Design review of a minibinder against an ArsC family reductase

The starting design was a helical minibinder of 91 residues, set against an ArsC family reductase from Sphingomonadales. All structures and binding outcomes described here were computed, and none was measured in an experiment.

Target sequence: MAAGVRKPAATQPAKGPVQSLPQPIATRGRAKRKIGRSVAETVLYGIPNCDTVKKARKWLDAQGVDYRFHDYKKVGADPAKLATWLDAAGVDTVLNRRGTTFRKLSDADKADIDAAKAARLLEDNPSMIKRPIVEHEGGLLVGFKEDEWSAHFS

Starting binder sequence: SEAERRRRLLREAERIFRANIRAEYADAEAVIAARLKSEGEKEEMLARFLRYVERYLIALLEEEYPEIWQAFSDEELKAIIARIFEEVVSQ

In silico complex, binder last:
């Protein structure tokens, strides 16, 4: 790279604006000590243009829940966070096997998917993370189900 | 001057990166300590975490700090991020 000036690759325009993420939320109870991040008790993960994510956001808004949205297609998911999701909810709950991204994986990639392999696949292919995922008051919900969310947020 | 501007932008980038890496690592550190048993597993997770942080911070610069994003290449930004990441993780 040339010194002093950002030299775009031939595809600089492909970098368009990165949007929808202020900053990740670290921990509850100590948020005032974390520079550069607003702490929300609730974090919603997903992809902004997904119908189910839009439903979840509308529902949270209607409940008056203050939440932060994390667009994991744009920047991916924190590998440590993925590990905790896979441990808590299991591979079949977190990994979306129904989409074209999964179907296009090699046969070797599709075989014998344990938690460690799932974590690596999801890091490389964030669109295979099931959506939405919400963290609220120490709980984790995967997929928007109004009855389940009503019970959890009540 | 251009050199003064670039030095100022570099210092600002370093402050932004350090603050954000500390915040992100605080969450990851507990998971790494609790879940990973060998130094090899920890080193591998840290390498993966660094790649996530690189994507996150470059995206943050493009969106919220375009003057810095435009002043440095992705390669330069990754090098700065990796250096600060090592400083934070080794503390």
């Amino acid at each position: 790279m040339a010194a002093g000036v950002r030299k775009p690759a031939a595809t600089q325009p492909a970098k368009g604006p990165v949007q929808s993420l202020p900053q990740p939320i670290a921990t509850r109870g100590r948020a005032k000590r974390k520079i550069g991040r607003s702490v929300a008790e609730t974090v919603l993960y997903g992809i902004p243009n997904c119908d189910t994510v839009k439903k979840a956001r509308k529902w949270l808004d209607a409940q008056g829940v203050d939440y932060r949205f994390h667009d994991y297609k744009k920047v991916g998911a924190d590998p440590a966070k993925l590990a905790t999701w896979l441990d808590a909810a299991g591979v079949d709950t977190v990994l979306n096997r129904r989409g074209t991204t999964f179907r296009k994986l090699s046969d070797a990639d599709k075989a014998d998917i344990d938690a460690a392999k799932a974590a690596r696949l999801l890091e490389d292919n964030p669109s295979m993370i099931k959506r939405p995922i919400v963290e609220h008051e120490g709980g984790l919900l995967v997929g928007f189900k109004e009855d389940e969310w009503s019970a959890h947020f009540s | 001057s251009e050199a003064e501007r670039r030095r100022r932008l570099l210092r600002e980038a370093e402050r932004i990166f350090r603050a954000n890496i500390r915040a992100e690592y605080a969450d990851a550190e507990a998971v790494i300590a609790a879940r990973l048993k060998s130094e090899g597993e920890k080193e591998e997770m840290l390498a993966r975490f660094l790649r996530y942080v690189e994507r996150y911070l470059i995206a943050l610069l493009e969106e919220e700090y375009p003057e810095i994003w435009q002043a440095f290449s992705d390669e330069e930004l990754k090098a700065i991020i990796a250096r600060i990441f090592e400083e934070v993780v080794s503390q």

Binder helix 2 lay along target residues V75 to A80, touching them through M45, R48, F49, Y52 and R55. On the same helix, E44 and R48 formed salt bridges with target R120 and E123, respectively. Helix 1 placed V31 against target A80 and T84 and paired R35 with target D87. Further contacts reached the target's N-terminal region. Each variant was made from the best design so far, called the parent, and compared with it.

Variant 1. The binder mutations were E24->Q in helix 1 and E44->D in helix 2. E24 had sat near the like charge of target D78, and E44 had paired with target R120. The variant was predicted to bind more tightly and became the parent. In a shifted pose, Q24 only grazed D78, D44 kept the salt bridge, and binder Y52 gained contact with target V75. Relief of repulsion near D78 was a plausible cause, although the shorter acid at position 44 may also have contributed.

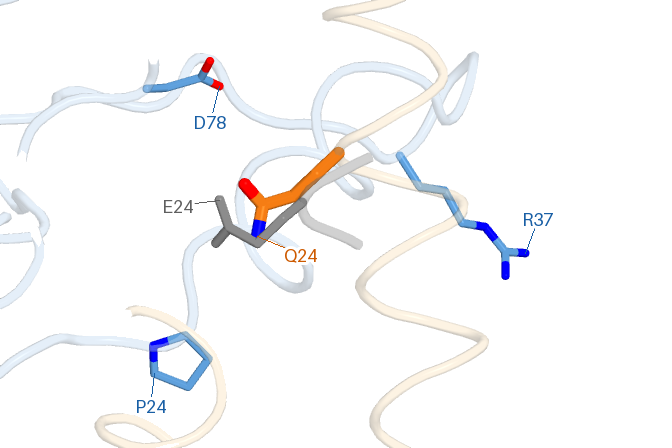
Binder E24->Q is shown with the old side chain in gray, the new one in orange, and target P24, R37 and D78 in blue. Dashes in these pictures mark polar contacts in a single prediction; the discussion ignores those that don't recur across predictions.

Variant 2. D44->Y replaced the binder's salt bridge partner for target R120, and A59->E replaced a small residue that had brushed target K74 and V75. The pair ranked far worse and was dropped. The binder could not be placed reliably, so there were no new contacts to examine. Losing the charge pair may have been costly, but so may fitting a longer, charged side chain beside V75.

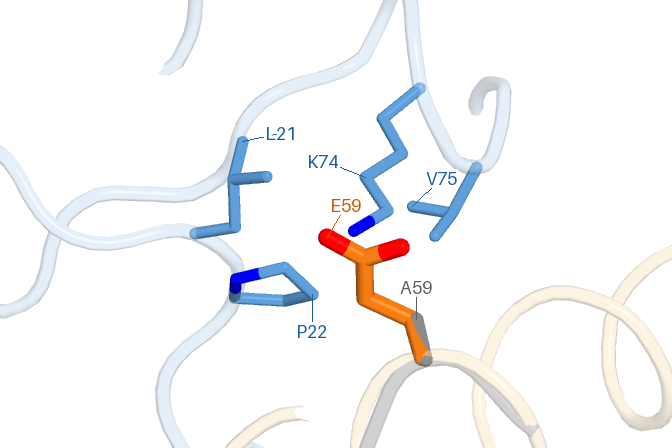
Binder A59->E is overlaid on the parent's pose, with target L21, P22, K74 and V75.

Variant 3. This variant combined N20->L with R55->L. Binder N20 had made no consistent contact, while R55 had rested on target V75 and hydrogen bonded to its backbone. Predicted binding was weaker, and the parent stayed. L20 found no lasting partner either, and L55 still touched V75 but without the hydrogen bond. The pose moved, taking binder Y52 off V75. The lost bond was the likeliest explanation, since a leucine side chain cannot donate to a loop's backbone carbonyl, but neither mutation was tested alone.

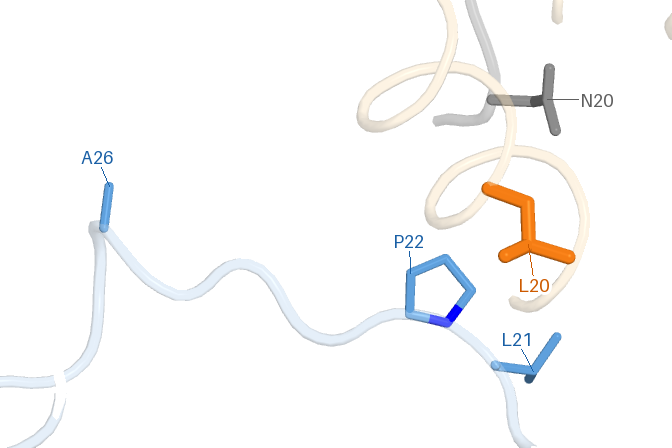
Binder N20->L is shown with target L21, P22 and A26.

Variant 4. F49->D exchanged a binder ring that had lain against target D78 for an acid, and E63->I altered a residue with no regular target contact. The result was predicted to bind far worse and was not kept. No dependable pose emerged. An aspartate at position 49 would probably have repelled D78 while also giving up the ring's packing, though an effect of I63 could not be excluded.

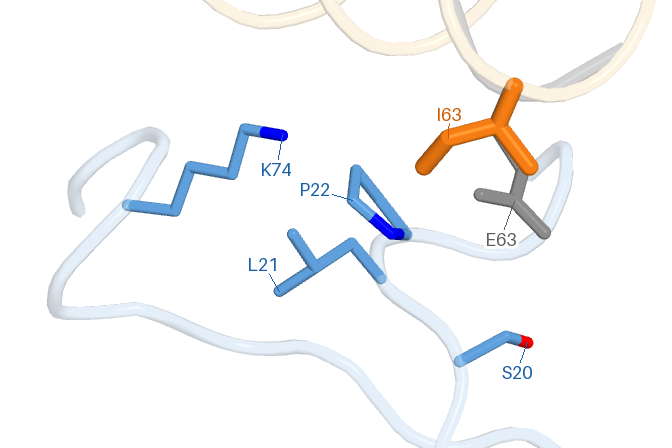
Binder E63->I is superimposed on the parent's pose, with target S20, L21, P22 and K74.

Variant 5. M45->K and F49->I changed successive turns of binder helix 2, where M45 had touched target P79 and F49 had touched target D78. This variant ranked far below the parent, which was retained. Its position on the target was uncertain. Lysine may have been too polar for the proline ring, and the branched isoleucine may have fitted poorly where a flat ring had been.

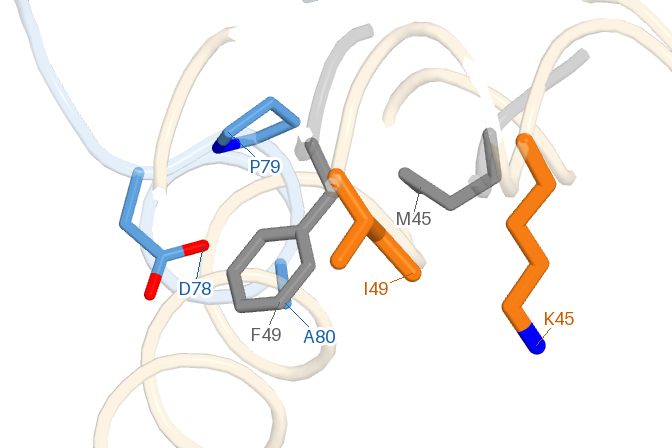
Binder M45->K and F49->I are laid onto the parent's pose, with target D78, P79 and A80.

Variant 6. Y52->I was paired with A59->E. Binder Y52 had stretched across target V75, G76, A77, D78 and P79, whereas A59 had only skimmed target K74 and V75. Binding was predicted to be much weaker, and both mutations were discarded. There was no trustworthy pose to inspect. Isoleucine probably could not cover the loop as a broad aromatic ring did. However, A59->E had also been present in variant 2, so it could have contributed to both losses.

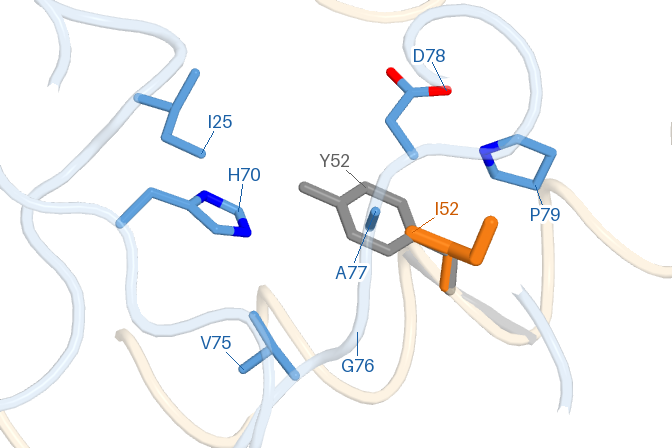
Binder Y52->I is overlaid on the parent's pose, with target H70 and V75 through P79.

Variant 7. The mutations were A59->I and E62->D. Binder A59 had been in marginal contact with target K74 and V75, and E62 with K74. The ranking was essentially unchanged, so the parent stood. I59 packed against target P17, K74 and V75, while D62 had no steady partner. As the pose shifted, binder R55 moved its backbone hydrogen bond from V75 to K74, and binder Y52 left V75. The added packing may have been offset by these changes, or may simply have been worth little.

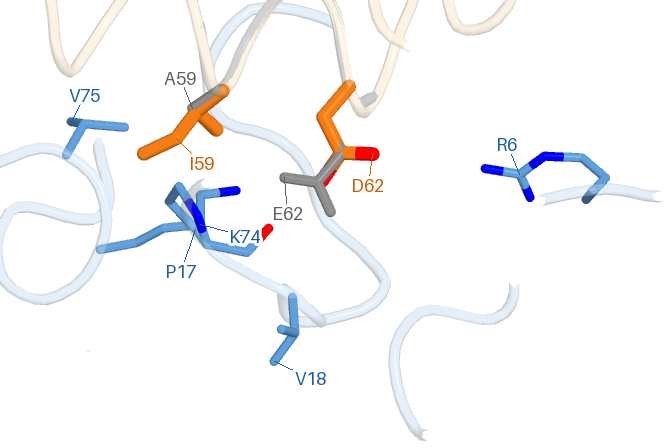
Binder A59->I and E62->D are shown with target P17, K74 and V75, with the parent laid onto the new pose.

Variant 8. R48->V and F49->Y altered neighbors on binder helix 2. R48 had formed a salt bridge with target E123 and leaned on target R120 despite their like charges, and F49 had rested on target D78. The variant ranked far worse and was set aside. In its altered pose, V48 touched target P79 and E123, and Y49 touched D78 and P79. Both the bridge to E123 and the one from binder D44 to R120 were gone. Their loss probably outweighed any relief of repulsion between the arginines, although the tyrosine's share was unknown.

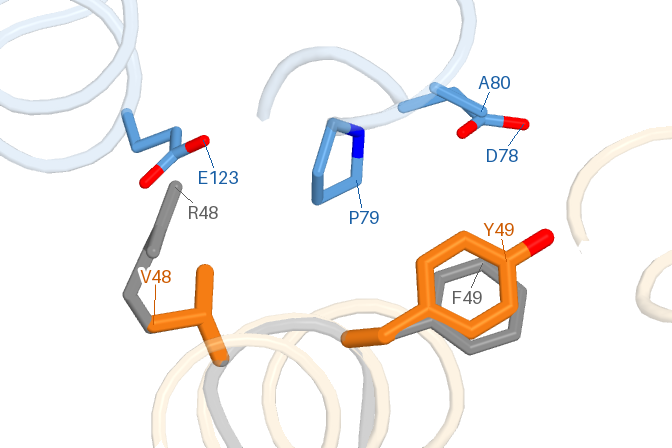
Binder R48->V and F49->Y appear with target D78, P79, A80 and E123, with the parent fitted to the new pose.

Variant 9. The single mutation D27->Y changed a helix 1 residue that had no persistent target contact in the parent. The variant was predicted to bind better, and it became the parent. Y27 packed against target A80 and K81 and hydrogen bonded to target T84, while binder Y52 lost its contact with target V75. Here the gain belonged to one mutation. Tyrosine apparently suited this target helix because its ring could cover the alanine and the lysine's nonpolar stem while its hydroxyl reached the threonine.

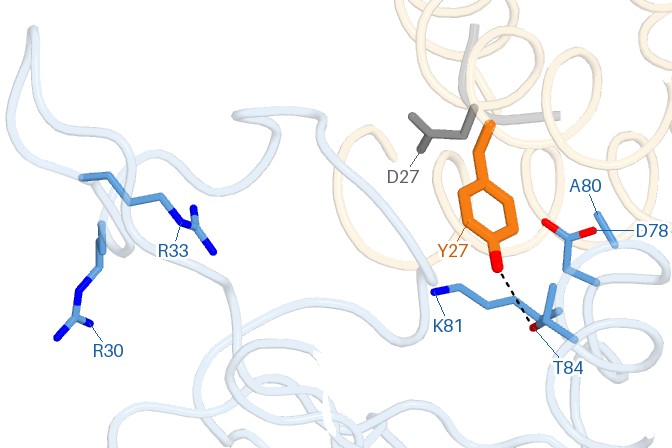
Binder D27->Y is shown with target residues including A80, K81 and T84.

Variant 10. F49->H and L60->F were made together in binder helix 2, where F49 had contacted target D78 and L60 had contacted target L21. Predicted binding tightened, and both mutations were carried forward. H49 hydrogen bonded to D78, and F60 lay against target P24. The pose shifted so that binder Q24 met target L21 and binder Y27 met target P17 and Q19, while binder Y56 left target P22 and binder W69 left target R6 and K7. Histidine plausibly gave the aspartate a polar partner while keeping a flat ring, and aromatic rings often pack well on proline. Either mutation, or both, could have produced the gain.

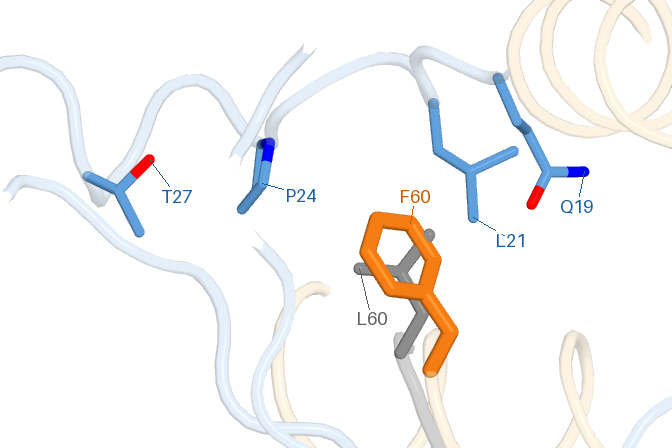
Binder L60->F is shown with target Q19, L21, P24 and T27.

Variant 11. V31->I enlarged a binder residue that had sat against target P17 and A80, and M45->A shortened one that had sat against target P79. The combination ranked far worse, leaving the parent in place. I31 kept only A80, and A45 no longer held a contact. The binder moved, gaining contacts with target K7 and P8 but losing those of Q24 and Y27 with target L21, P17 and Q19. A gap over P79, crowding at position 31, or both may have displaced it.

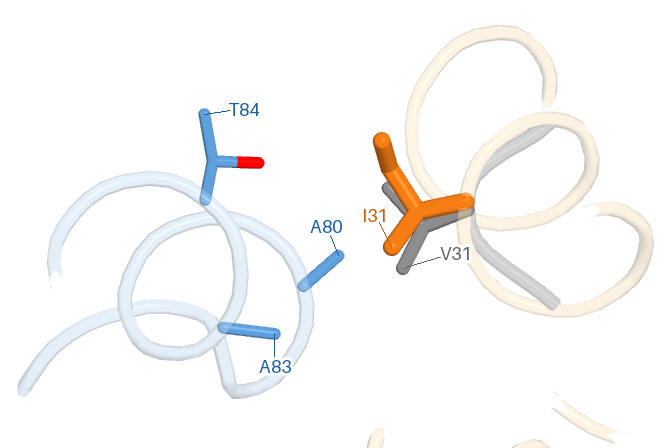
Binder V31->I is drawn with target A80, A83 and T84, with the parent laid onto the new pose.

Variant 12. This variant carried R55->M and Y56->I. Binder R55 had hydrogen bonded to the backbone of target V75, and Y56 had lightly touched target L21, R68, H70 and V75. It was predicted to bind much more weakly and was dropped. M55 packed against V75, and I56 against L21 and V75. The shifted pose added contacts with target A80, L21 and K7, but binder Q24 and Y27 came away from the target's N-terminal loop. As in variant 3, nonpolar packing seemed a poor substitute for the arginine's hydrogen bond, though a second mutation again clouded the comparison.

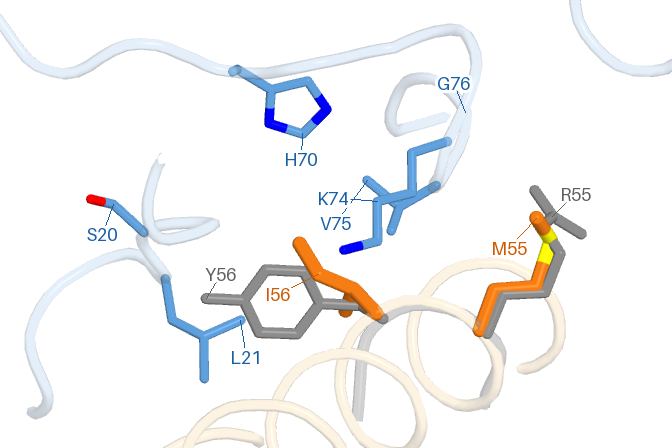
Binder R55->M and Y56->I appear with target L21, H70, K74 and V75, with the parent superimposed on the new pose.

Variant 13. A28->N was made alone, at a helix 1 position that had just reached target A80. It ranked far worse than the parent and was not kept. N28 made only glancing contact with target D78 and A80. In the changed pose, binder M45 gained A80 and binder W69 gained target K7, while Q24 and Y27 lost target L21, P17 and Q19. The alanine's small size probably let helix 1 sit close, and the larger, polar asparagine gained no hydrogen bond to the target in compensation.

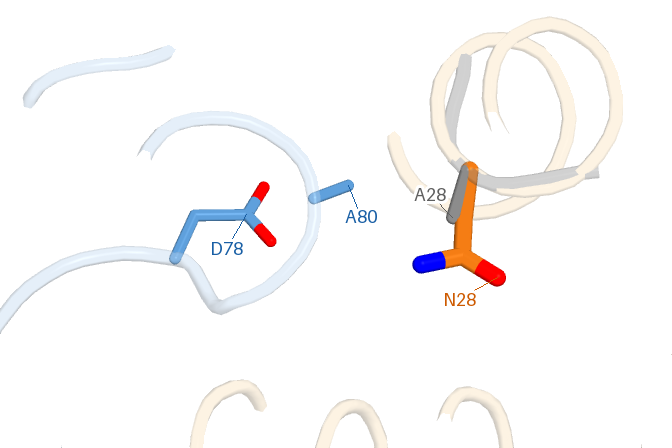
Binder A28->N is shown with target D78 and A80, with the parent fitted to the new pose.

Variant 14. A30->F put a large ring where a binder alanine had touched target P17. The variant was predicted to bind worse, and the parent remained. F30 made no stable contact with the target. The pose changed, bringing binder M45 onto target A80 but costing Y27 its contacts with target P17 and Q19, and R48 its packing against target E123. The ring was perhaps too bulky to let the loop around P17 lie against helix 1.

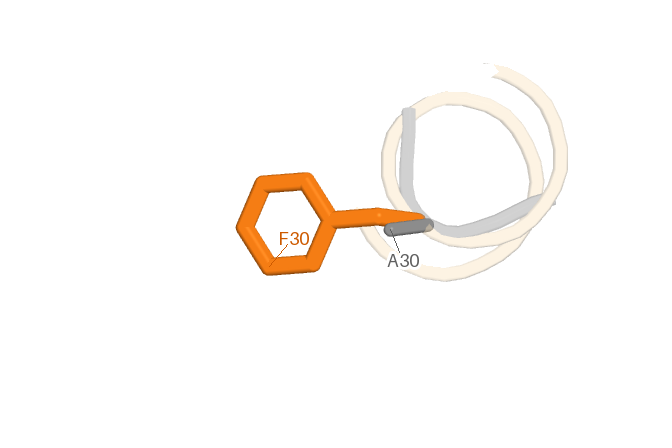
Binder A30->F is shown with the parent laid onto the new pose and no target residue near enough to draw.

Variant 15. Y27->R was combined with R48->W. Binder Y27 had contacted target P17, Q19, A80 and K81 and hydrogen bonded to T84, while binder R48 had touched target P79 and R120 and formed the salt bridge with E123. The pair ranked far worse and was discarded. No reliable pose was obtained. Arginine at position 27 may have been repelled by K81, and tryptophan could not have kept the charge pair with E123, but the two effects could not be separated.

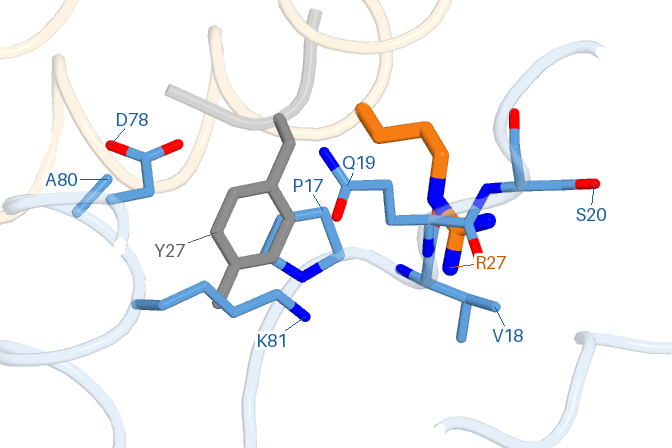
Binder Y27->R is overlaid on the parent's pose, with target residues including P17, Q19, A80 and K81.

The best design was variant 10, which carried E24->Q, D27->Y, E44->D, F49->H and L60->F. It ranked far better than the starting design, and its interface was predicted with confidence.

Final binder sequence: SEAERRRRLLREAERIFRANIRAQYAYAEAVIAARLKSEGEKEDMLARHLRYVERYLIAFLEEEYPEIWQAFSDEELKAIIARIFEEVVSQ

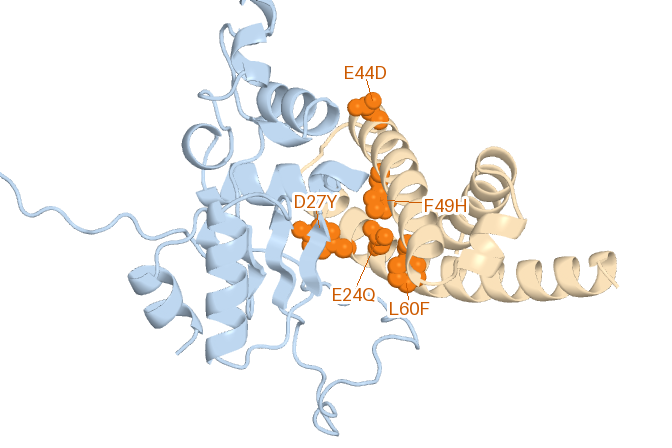
The final complex is shown with the target in pale blue, the binder in pale orange, and the side chains that differ from the start as orange spheres.

The predictions favored a binder that covered the target from V75 to A80 with a mix of packing and hydrogen bonds. On binder helix 2, that meant a broad aromatic at 52, a long nonpolar side chain at 45 over target P79, and an arginine at 55 to reach the loop backbone. Target D78 was best accommodated with a hydrogen-bonding histidine at binder position 49 and a neutral residue at 24. Binder D44 and R48 supplied complementary charges for target R120 and E123, and F60 supplied a ring for target P24. These preferences were inferred from paired mutations, and the salt bridge from binder R35 to target D87 was never varied.

Single mutations gave firmer evidence on helix 1, where the predictions favored tyrosine at 27 against target A80, K81 and T84, and alanine over the larger residues tried at 28 and 30. Along with that added bulk, they disfavored variants that put an acid at 49, replaced the packing side chains at 45 or 52, or traded the salt bridges and backbone hydrogen bond for nonpolar contact. New contacts near target K7 did not rescue any variant in which helix 1 lost contacts with target P17, Q19 and L21.